How does a small protein grip a surface that mixes charged groups, exposed backbone and greasy side chains, many of them on loops? That is the problem posed by this site on an SMI1/KNR4 family protein from Enterobacterales. Covering a greasy patch is generally favorable, but a polar group that gives up its water needs a new partner.

The target sequence is: MKLDLNKMIIQLKTLMINSAYQIEPPVKKEFFDSILNKSVHSTPSLILNQIAREFYFLLIKQPDYGDFLKHMDGFEYNGLRLFSISNPEPAIKNIFLINEYYRNNDIYRDPVLQERLVIGEDGMSLFTYDAKKDLFEIRDSAASESVYGEFDNFTQLLAEMIASIK

The starting design, a minibinder of 90 residues, is: MTVKELKEFIQNGARKIINSKSAEQALERARATYEILKIYYKKNGGDQVLSQIGDKAGSILSTAIRILRFDLTERNKEIAINLVKQLLYI

Backbone model:
Amino acid sequence: MKLDLNKMIIQLKTLMINSAYQIEPPVKKEFFDSILNKSVHSTPSLILNQIAREFYFLLIKQPDYGDFLKHMDGFEYNGLRLFSISNPEPAIKNIFLINEYYRNNDIYRDPVLQERLVIGEDGMSLFTYDAKKDLFEIRDSAASESVYGEFDNFTQLLAEMIASIK
Amino acid sequence: MTVKELKEFIQNGARKIINSKSAEQALERARATYEILKIYYKKNGGDQVLSQIGDKAGSILSTAIRILRFDLTERNKEIAINLVKQLLYI
Repeated sequence: MKLDLNKMIIQLKTLMINSAYQIEPPVKKEFFDSILNKSVHSTPSLILNQIAREFYFLLIKQPDYGDFLKHMDGFEYNGLRLFSISNPEPAIKNIFLINEYYRNNDIYRDPVLQERLVIGEDGMSLFTYDAKKDLFEIRDSAASESVYGEFDNFTQLLAEMIASIK
Repeated sequence: MTVKELKEFIQNGARKIINSKSAEQALERARATYEILKIYYKKNGGDQVLSQIGDKAGSILSTAIRILRFDLTERNKEIAINLVKQLLYI
């Protein structure tokens, strides 16, 4: 069966509307342009710089991820969450804030998450992007070294995420 | 599975964790509860209410497990138990 990102987005929006979940507006072109066209200037935070470089790589290597965000900036449905990239609203977690939290946590430092971008989650899973391998993964939330799946592109990951909520 | 059954399972698991005598016992009890909850969470994926309960419980349990796995100290036992107490009111 051929995976079709646009068809999956329609299916997901239908599920969300039928359950009265809010559909986030798409990421604005200006926001994408600001990330993709800016010269990188170091911030004081090394962690934030690392996250920003991995996110930039994600956008250029994984066009389906960017294409999804042009339809809605993250989502939540029945505990399944894809993080927003530009929305500061508390209802949808922001990818930069969440990854800063995971990488800068003094109470429990998870070495797996120091080198992966967490792009979403549910109560049992973390959805991650490994910029070194250009690979999406589903990992156990309690034991992140446990990998349940690996996916070459975002559409494949999204298909598995949507299958889990049906 | 009913909402009542899922909540009772979670609350019973929480009480066992809270009453642990050591960080090691707390970890083993939290892992046991989490593994069964994963089975329920997968089966309940189509039910909005059961999924939301499972998501909240799974998030708290996985966080507690990560804290305990990092270091089996009395301090981390206390932190994990304080998180797990939220499950008594799920």

The binder meets the target mainly through its second and third helices. Each variant makes its edits to the running best binder, which at first is the starting design. All structures and outcomes here are computed predictions, untested by experiment.

Do G58V and R69A, both in helix 3, leave binding intact? No, they are predicted to impair it severely. Binder G58 lies just within reach of the target's G123 and M124, while binder R69 forms a salt bridge with target E145 and a hydrogen bond to the backbone of A142. Valine may crowd the first spot, and alanine cannot supply arginine's charge. The variant cannot be placed reliably on the target, so both explanations remain inferences.

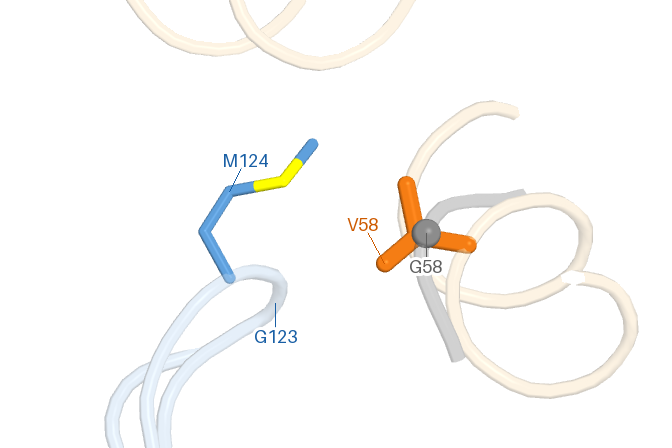
G58V beside target G123 and M124, with the old side chain in gray, the new one in orange and target residues in blue. Throughout, dashed lines are the polar contacts of just the one model drawn; the discussion ignores those that don't recur across predictions.

How would you rate Y34L in helix 2 with D47Q in the following loop: helps, hurts, or neutral? The pair hurts predicted binding badly. Binder Y34 rests against the target's M124, D140 and A142, hydrogen bonding to D140 and the M124 backbone. Leucine only grazes M124 and A142. Position 47 gives up just a faint contact with target N78, so the lost tyrosine seems the likelier cause.

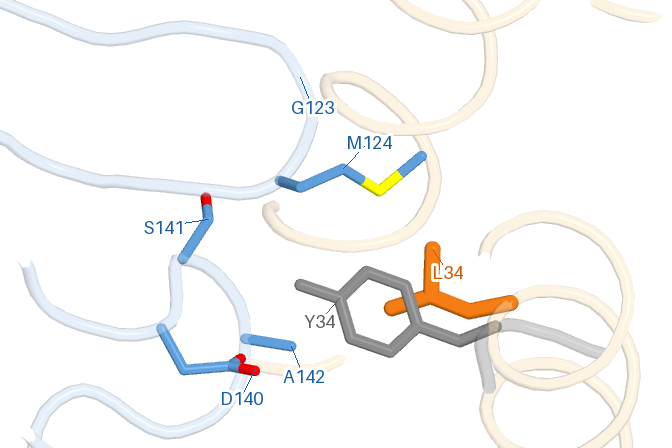
Y34L with target M124, D140 and A142.

Are S51A and I67M, in helix 3, an upgrade over the running best? No, they are a predicted downgrade. Alanine loses most of the serine's contact with target N78. Methionine keeps the contact with target Y108 and adds I107, which binder I79 now reaches too. Extra greasy contact evidently does not guarantee a better design, though either edit could be responsible.

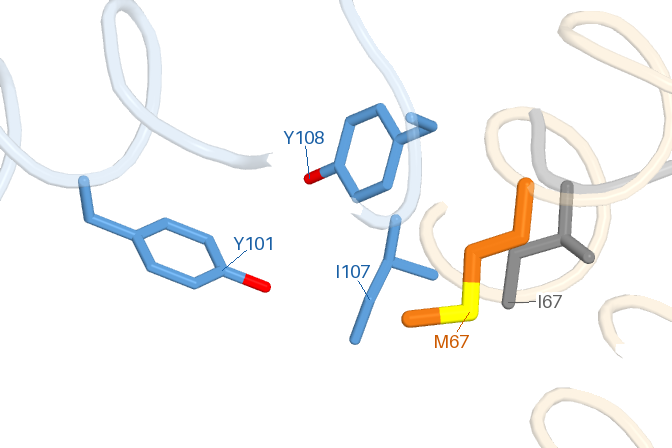
I67M with target Y101, I107 and Y108.

Would you regret ordering a variant with Y34L, S51K and S62L? Probably, since modelled binding gets far worse. No dependable bound arrangement emerges. The tyrosine's hydrogen bonds are again unavailable, and a long lysine replaces the serine beside target N78. Binder S62 normally sits against the target's S141 and A142, making a hydrogen bond to S141 that a leucine side chain cannot offer.

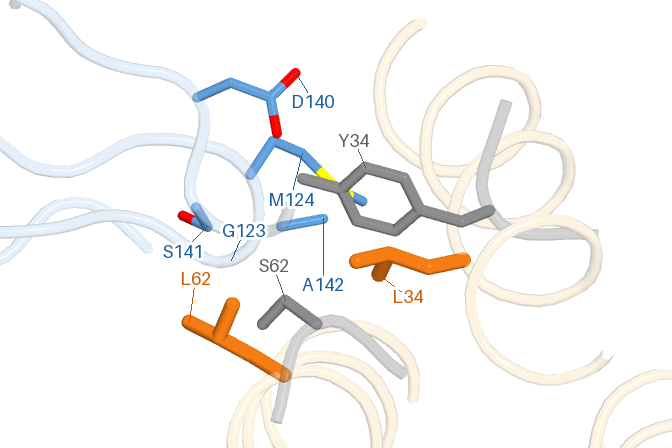
Y34L and S62L with target M124, D140, S141 and A142.

Do Q52Y, R66E and I67L, all in helix 3, sacrifice binding strength? Yes, the predicted loss is large, and the binder's position becomes uncertain. In the running best, Q52 hydrogen bonds to target Y21, R66 hydrogen bonds to target S141, and both R66 and I67 lean on target Y108. Reversing the charge at 66 may be costly near the target's acidic groups, but the other edits could also contribute.

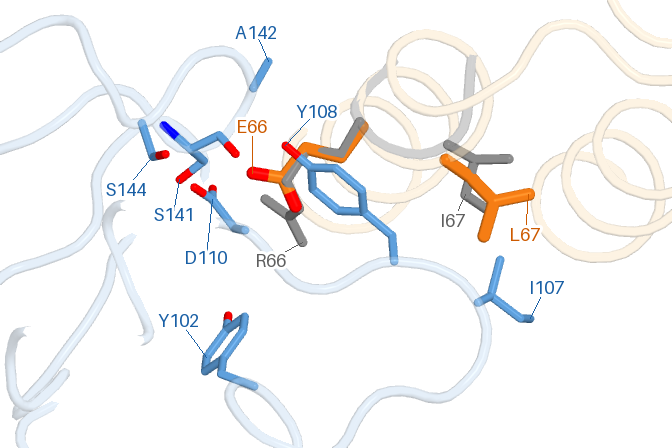
R66E and I67L with target I107, Y108, D110 and S141.

Does binding survive Y41I, T63V and R69M intact? No, it is expected to suffer greatly, and no trustworthy complex is found. Binder Y41, in helix 2, covers the target's D122 and M124 and hydrogen bonds to the G123 backbone, whereas binder T63 only brushes target Y108. Isoleucine lacks the tyrosine's ring and hydroxyl, and methionine at 69 cannot form the salt bridge to target E145. Either loss might matter.

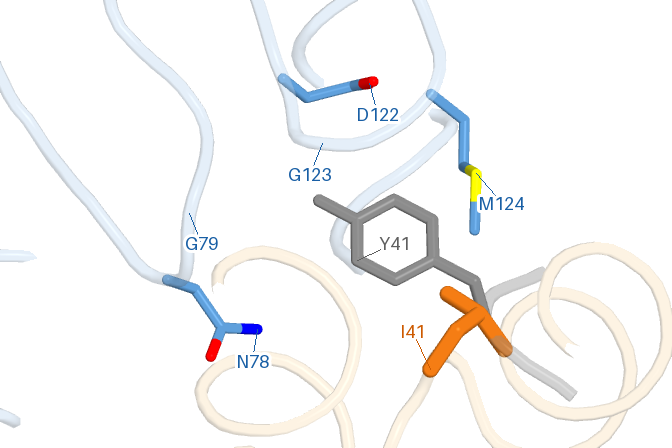
Y41I with target D122, G123 and M124.

Do the helix 3 edits D55T, S62I and I65L help, hurt, or make no difference? They hurt, by a wide predicted margin. Binder D55 pairs with target R81 and hydrogen bonds to the backbone of target G123, while threonine merely skims them. The new residues at 62 and 65 still touch target A142, but the hydrogen bond from 62 to target S141 disappears. Greasy contact seems a poor substitute for these polar links.

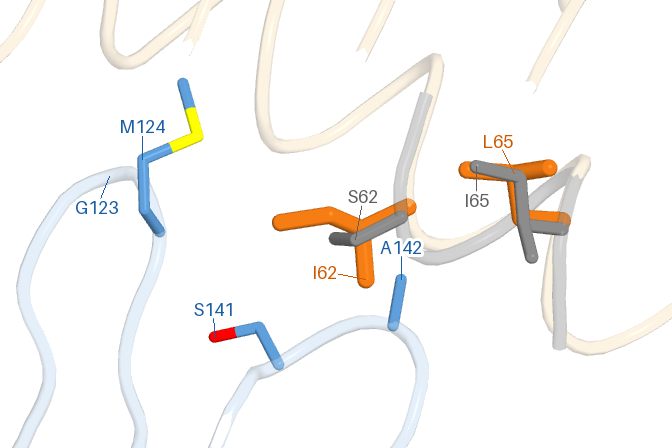
S62I and I65L with target S141 and A142.

Is S59Q with F70Y, also in helix 3, an upgrade over the running best? Yes, it is a predicted upgrade. Position 59 trades a backbone hydrogen bond with target G123 for a hydrogen bond to target K93. Tyrosine at 70 keeps the ring against the target's I107 and Y108 and extends to R109, while binder I79 gains contact with I107. Longer reach with a polar tip may help at either position. Both edits are carried forward in the new running best.

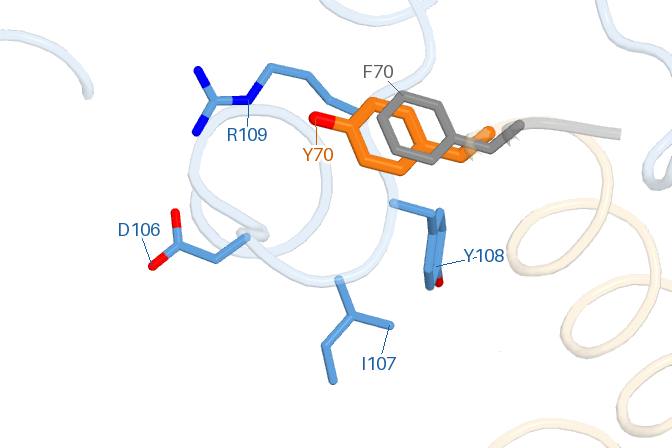
F70Y with target I107, Y108 and R109.

Is binding strength sacrificed by Y41K, G58S and I67V? Yes, computed strength falls steeply. Lysine gains a salt bridge to target D122 but loses the tyrosine's bond to the G123 backbone. Serine presses against the target's G123 and M124, and valine loses the contact that binder I67 now makes with target I107. Binder L37 also leaves target M124, suggesting that the new charge pair comes with a poorer overall fit.

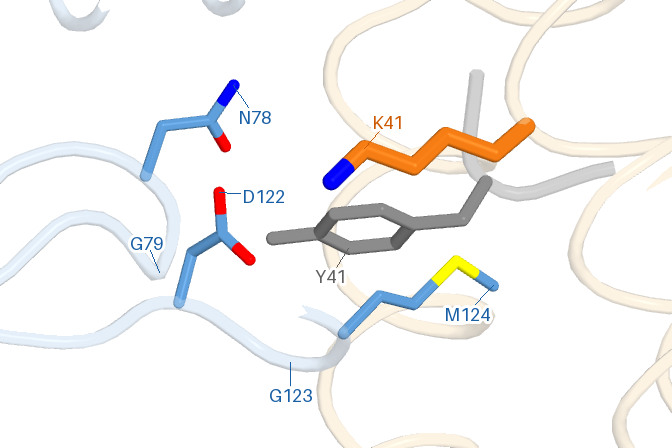
Y41K with target D122, G123 and M124.

Do Y34F, K38H and R69K leave binding intact? No, predicted binding is much weaker. Phenylalanine lacks the hydroxyl that bonds to the target's D140 and M124 backbone. Histidine at 38, in helix 2, still touches target M124 but drops the lysine's salt bridge to D140. Lysine at 69 keeps arginine's polar links while losing contact with target A143. One plausible reading is that D140 is left without its binder partners.

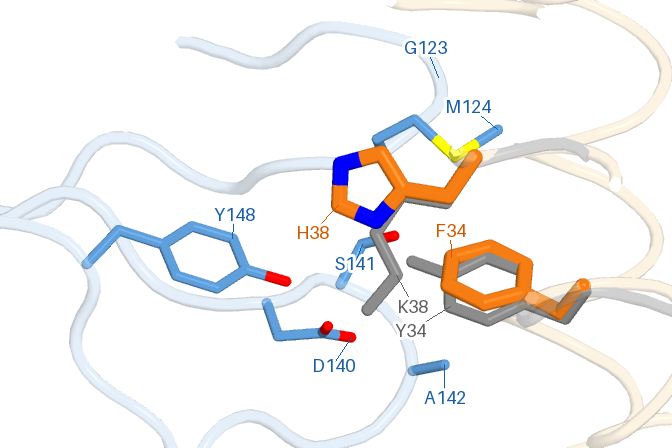
Y34F and K38H with target M124, D140 and Y148.

How do Q59S and R66K rate: helpful, harmful, or neutral? They are about neutral in the prediction, so the running best stays. Serine gives up target K93 and recovers the backbone bond to target G123. Lysine still lies against the target's Y108 and A142, though it loses arginine's hydrogen bonds to S141. Those bonds appear dispensable here, unless the two edits offset each other.

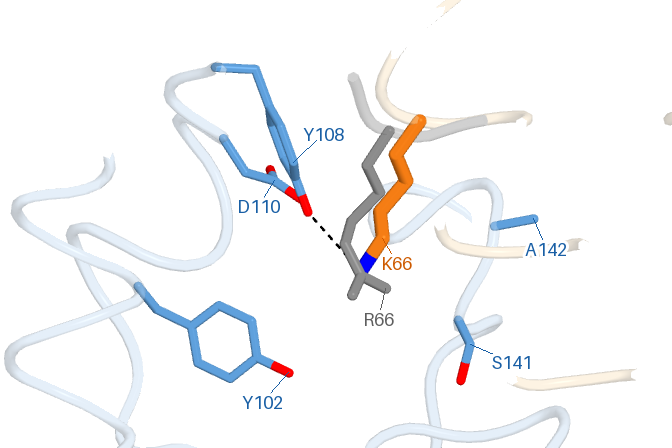
R66K with target Y108, S141 and A142.

Would L37I, I67A and R69Y be an upgrade? No, they are a large downgrade in modelled binding. Isoleucine at 37, in helix 2, stays on target M124, but the short alanine no longer reaches target I107. Tyrosine at 69 replaces the salt bridge to target E145 with a hydrogen bond and lets go of A142 and A143. Binder S62 and R66 each lose a bond to target S141, so the hold on that whole loop may loosen.

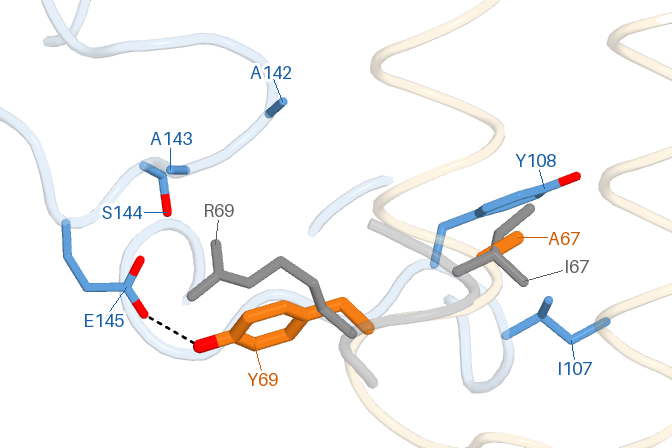
R69Y and I67A with target I107, Y108, A142 and E145.

Are G45K and R66K something you would regret ordering? No, they improve predicted binding. Binder G45, in the loop between helices 2 and 3, scarcely meets the target's S164 and I165. Lysine rests on both, hydrogen bonds to S164 and forms a salt bridge with target D122, and a backbone hydrogen bond to target N78 appears. Lysine at 66 again gives up the bonds to target S141. The contacts point toward position 45, although G45K is not tested alone. Both edits enter the running best.

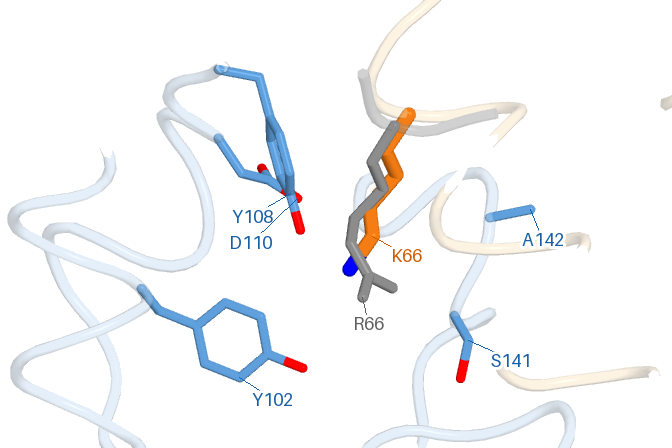
R66K with target Y102, Y108, S141 and A142.

Do Y34R, Y41F and K66R sacrifice binding strength? No, predicted strength improves, and this becomes the running best. Arginine at 34 keeps the bond to the backbone of target M124 and turns the hydrogen bond with target D140 into a salt bridge. Phenylalanine still covers the target's D122 and M124 without bonding to G123. The restored R66 touches target Y102 and hydrogen bonds to Y108 and S141. The gain cannot be assigned to one edit, but the hydroxyl at 41 seems unnecessary in this setting.

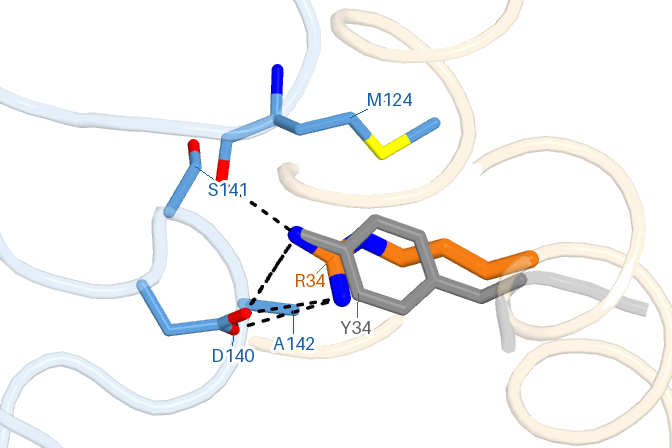
Y34R with target M124, D140 and A142.

Is binding left intact by L37E and R69H? No, it is predicted to be heavily impaired. Glutamate abandons the leucine's contact with target M124 and brings negative charge to an already acidic region. Binder R34 also stops nestling against that methionine. Histidine, shorter than arginine and usually uncharged, makes no lasting contact, so the links to the target's A142, A143 and E145 vanish. Both losses could contribute.

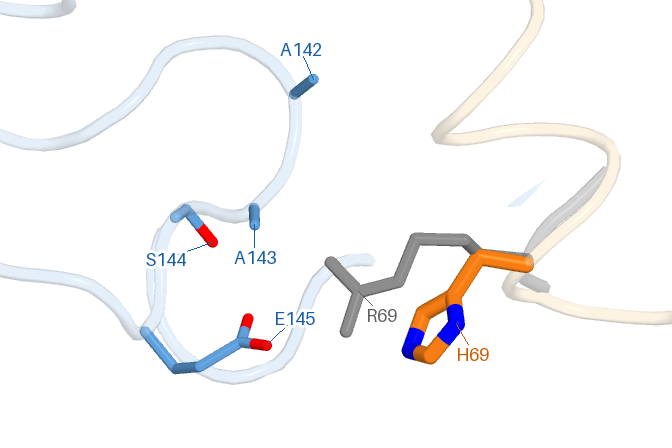
R69H with target A142, A143 and E145.

What is your rating of R34K with L37M: helps, hurts, or neutral? The pair hurts computed binding greatly. Lysine keeps the salt bridge to target D140 but hydrogen bonds to S141 in place of the M124 backbone. Methionine touches target M124 as leucine does, while binder R66 loses hydrogen bonds to the target's Y108 and S141 side chains. Charge alone may not be enough at 34, though the changed shape at 37 could matter too.

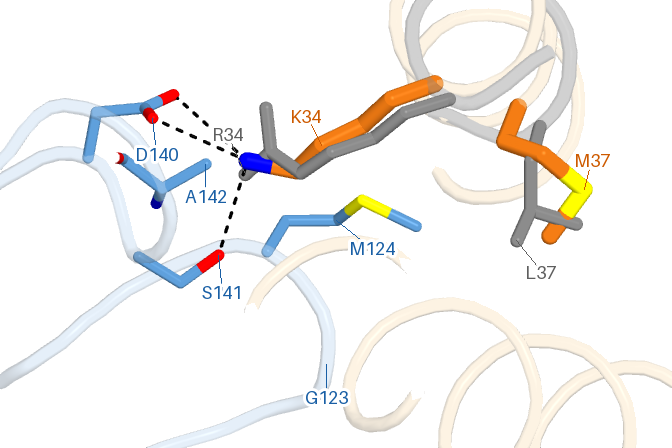
R34K and L37M with target M124, D140 and S141.

The best design overall is therefore the variant made with Y34R, Y41F and K66R. It differs from the start by Y34R, Y41F, G45K, S59Q and F70Y, with position 66 back at arginine. It is predicted to bind far better than the starting design, and its interface is modelled with confidence.

Its sequence is: MTVKELKEFIQNGARKIINSKSAEQALERARATREILKIYFKKNKGDQVLSQIGDKAGQILSTAIRILRYDLTERNKEIAINLVKQLLYI

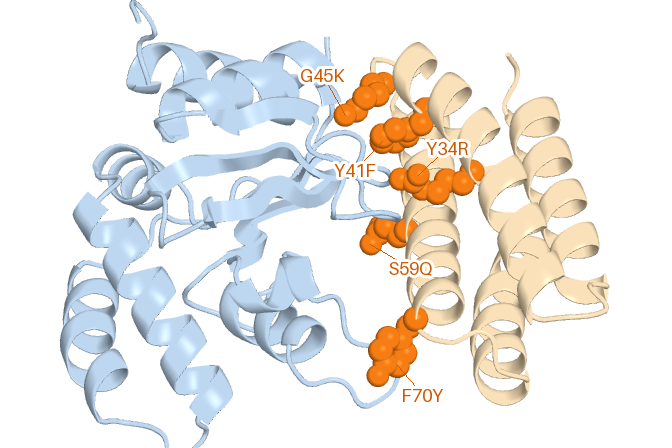
The whole final complex, with the target in pale blue, the binder in pale orange and side chains that differ from the start as orange spheres.

What, then, does this target want from a binder? Along helix 2, the predictions favor surrounding target M124 while offering positive charge to the nearby acids. Binder position 34 does best with a side chain that bonds to both target D140 and the M124 backbone, as arginine and tyrosine do. The favored designs also have leucine at 37, lysine at 38 and an aromatic ring at 41, and a lysine at loop position 45 can reach the target's D122 and S164.

Along helix 3, the predictions favor binder D55 facing target R81, and small residues at 58 and 62, close to the target's loops. Binder I67 and an aromatic residue at 70 cover the target's I107 and Y108, with either arginine or lysine alongside at 66. Position 59 accepts serine or glutamine, while arginine at 69 engages both target E145 and the A142 backbone.

The predictions argue against stripping polar partners from the target's D140 and R81, placing acids at binder positions 37 or 66, enlarging 58 or 62, and replacing R69. Because these edits all come in combinations, each warning is an inference. Taken together, they favor side chains that match the target's charges while preserving close fit and, especially at 34 and 69, hydrogen bonds to its backbone.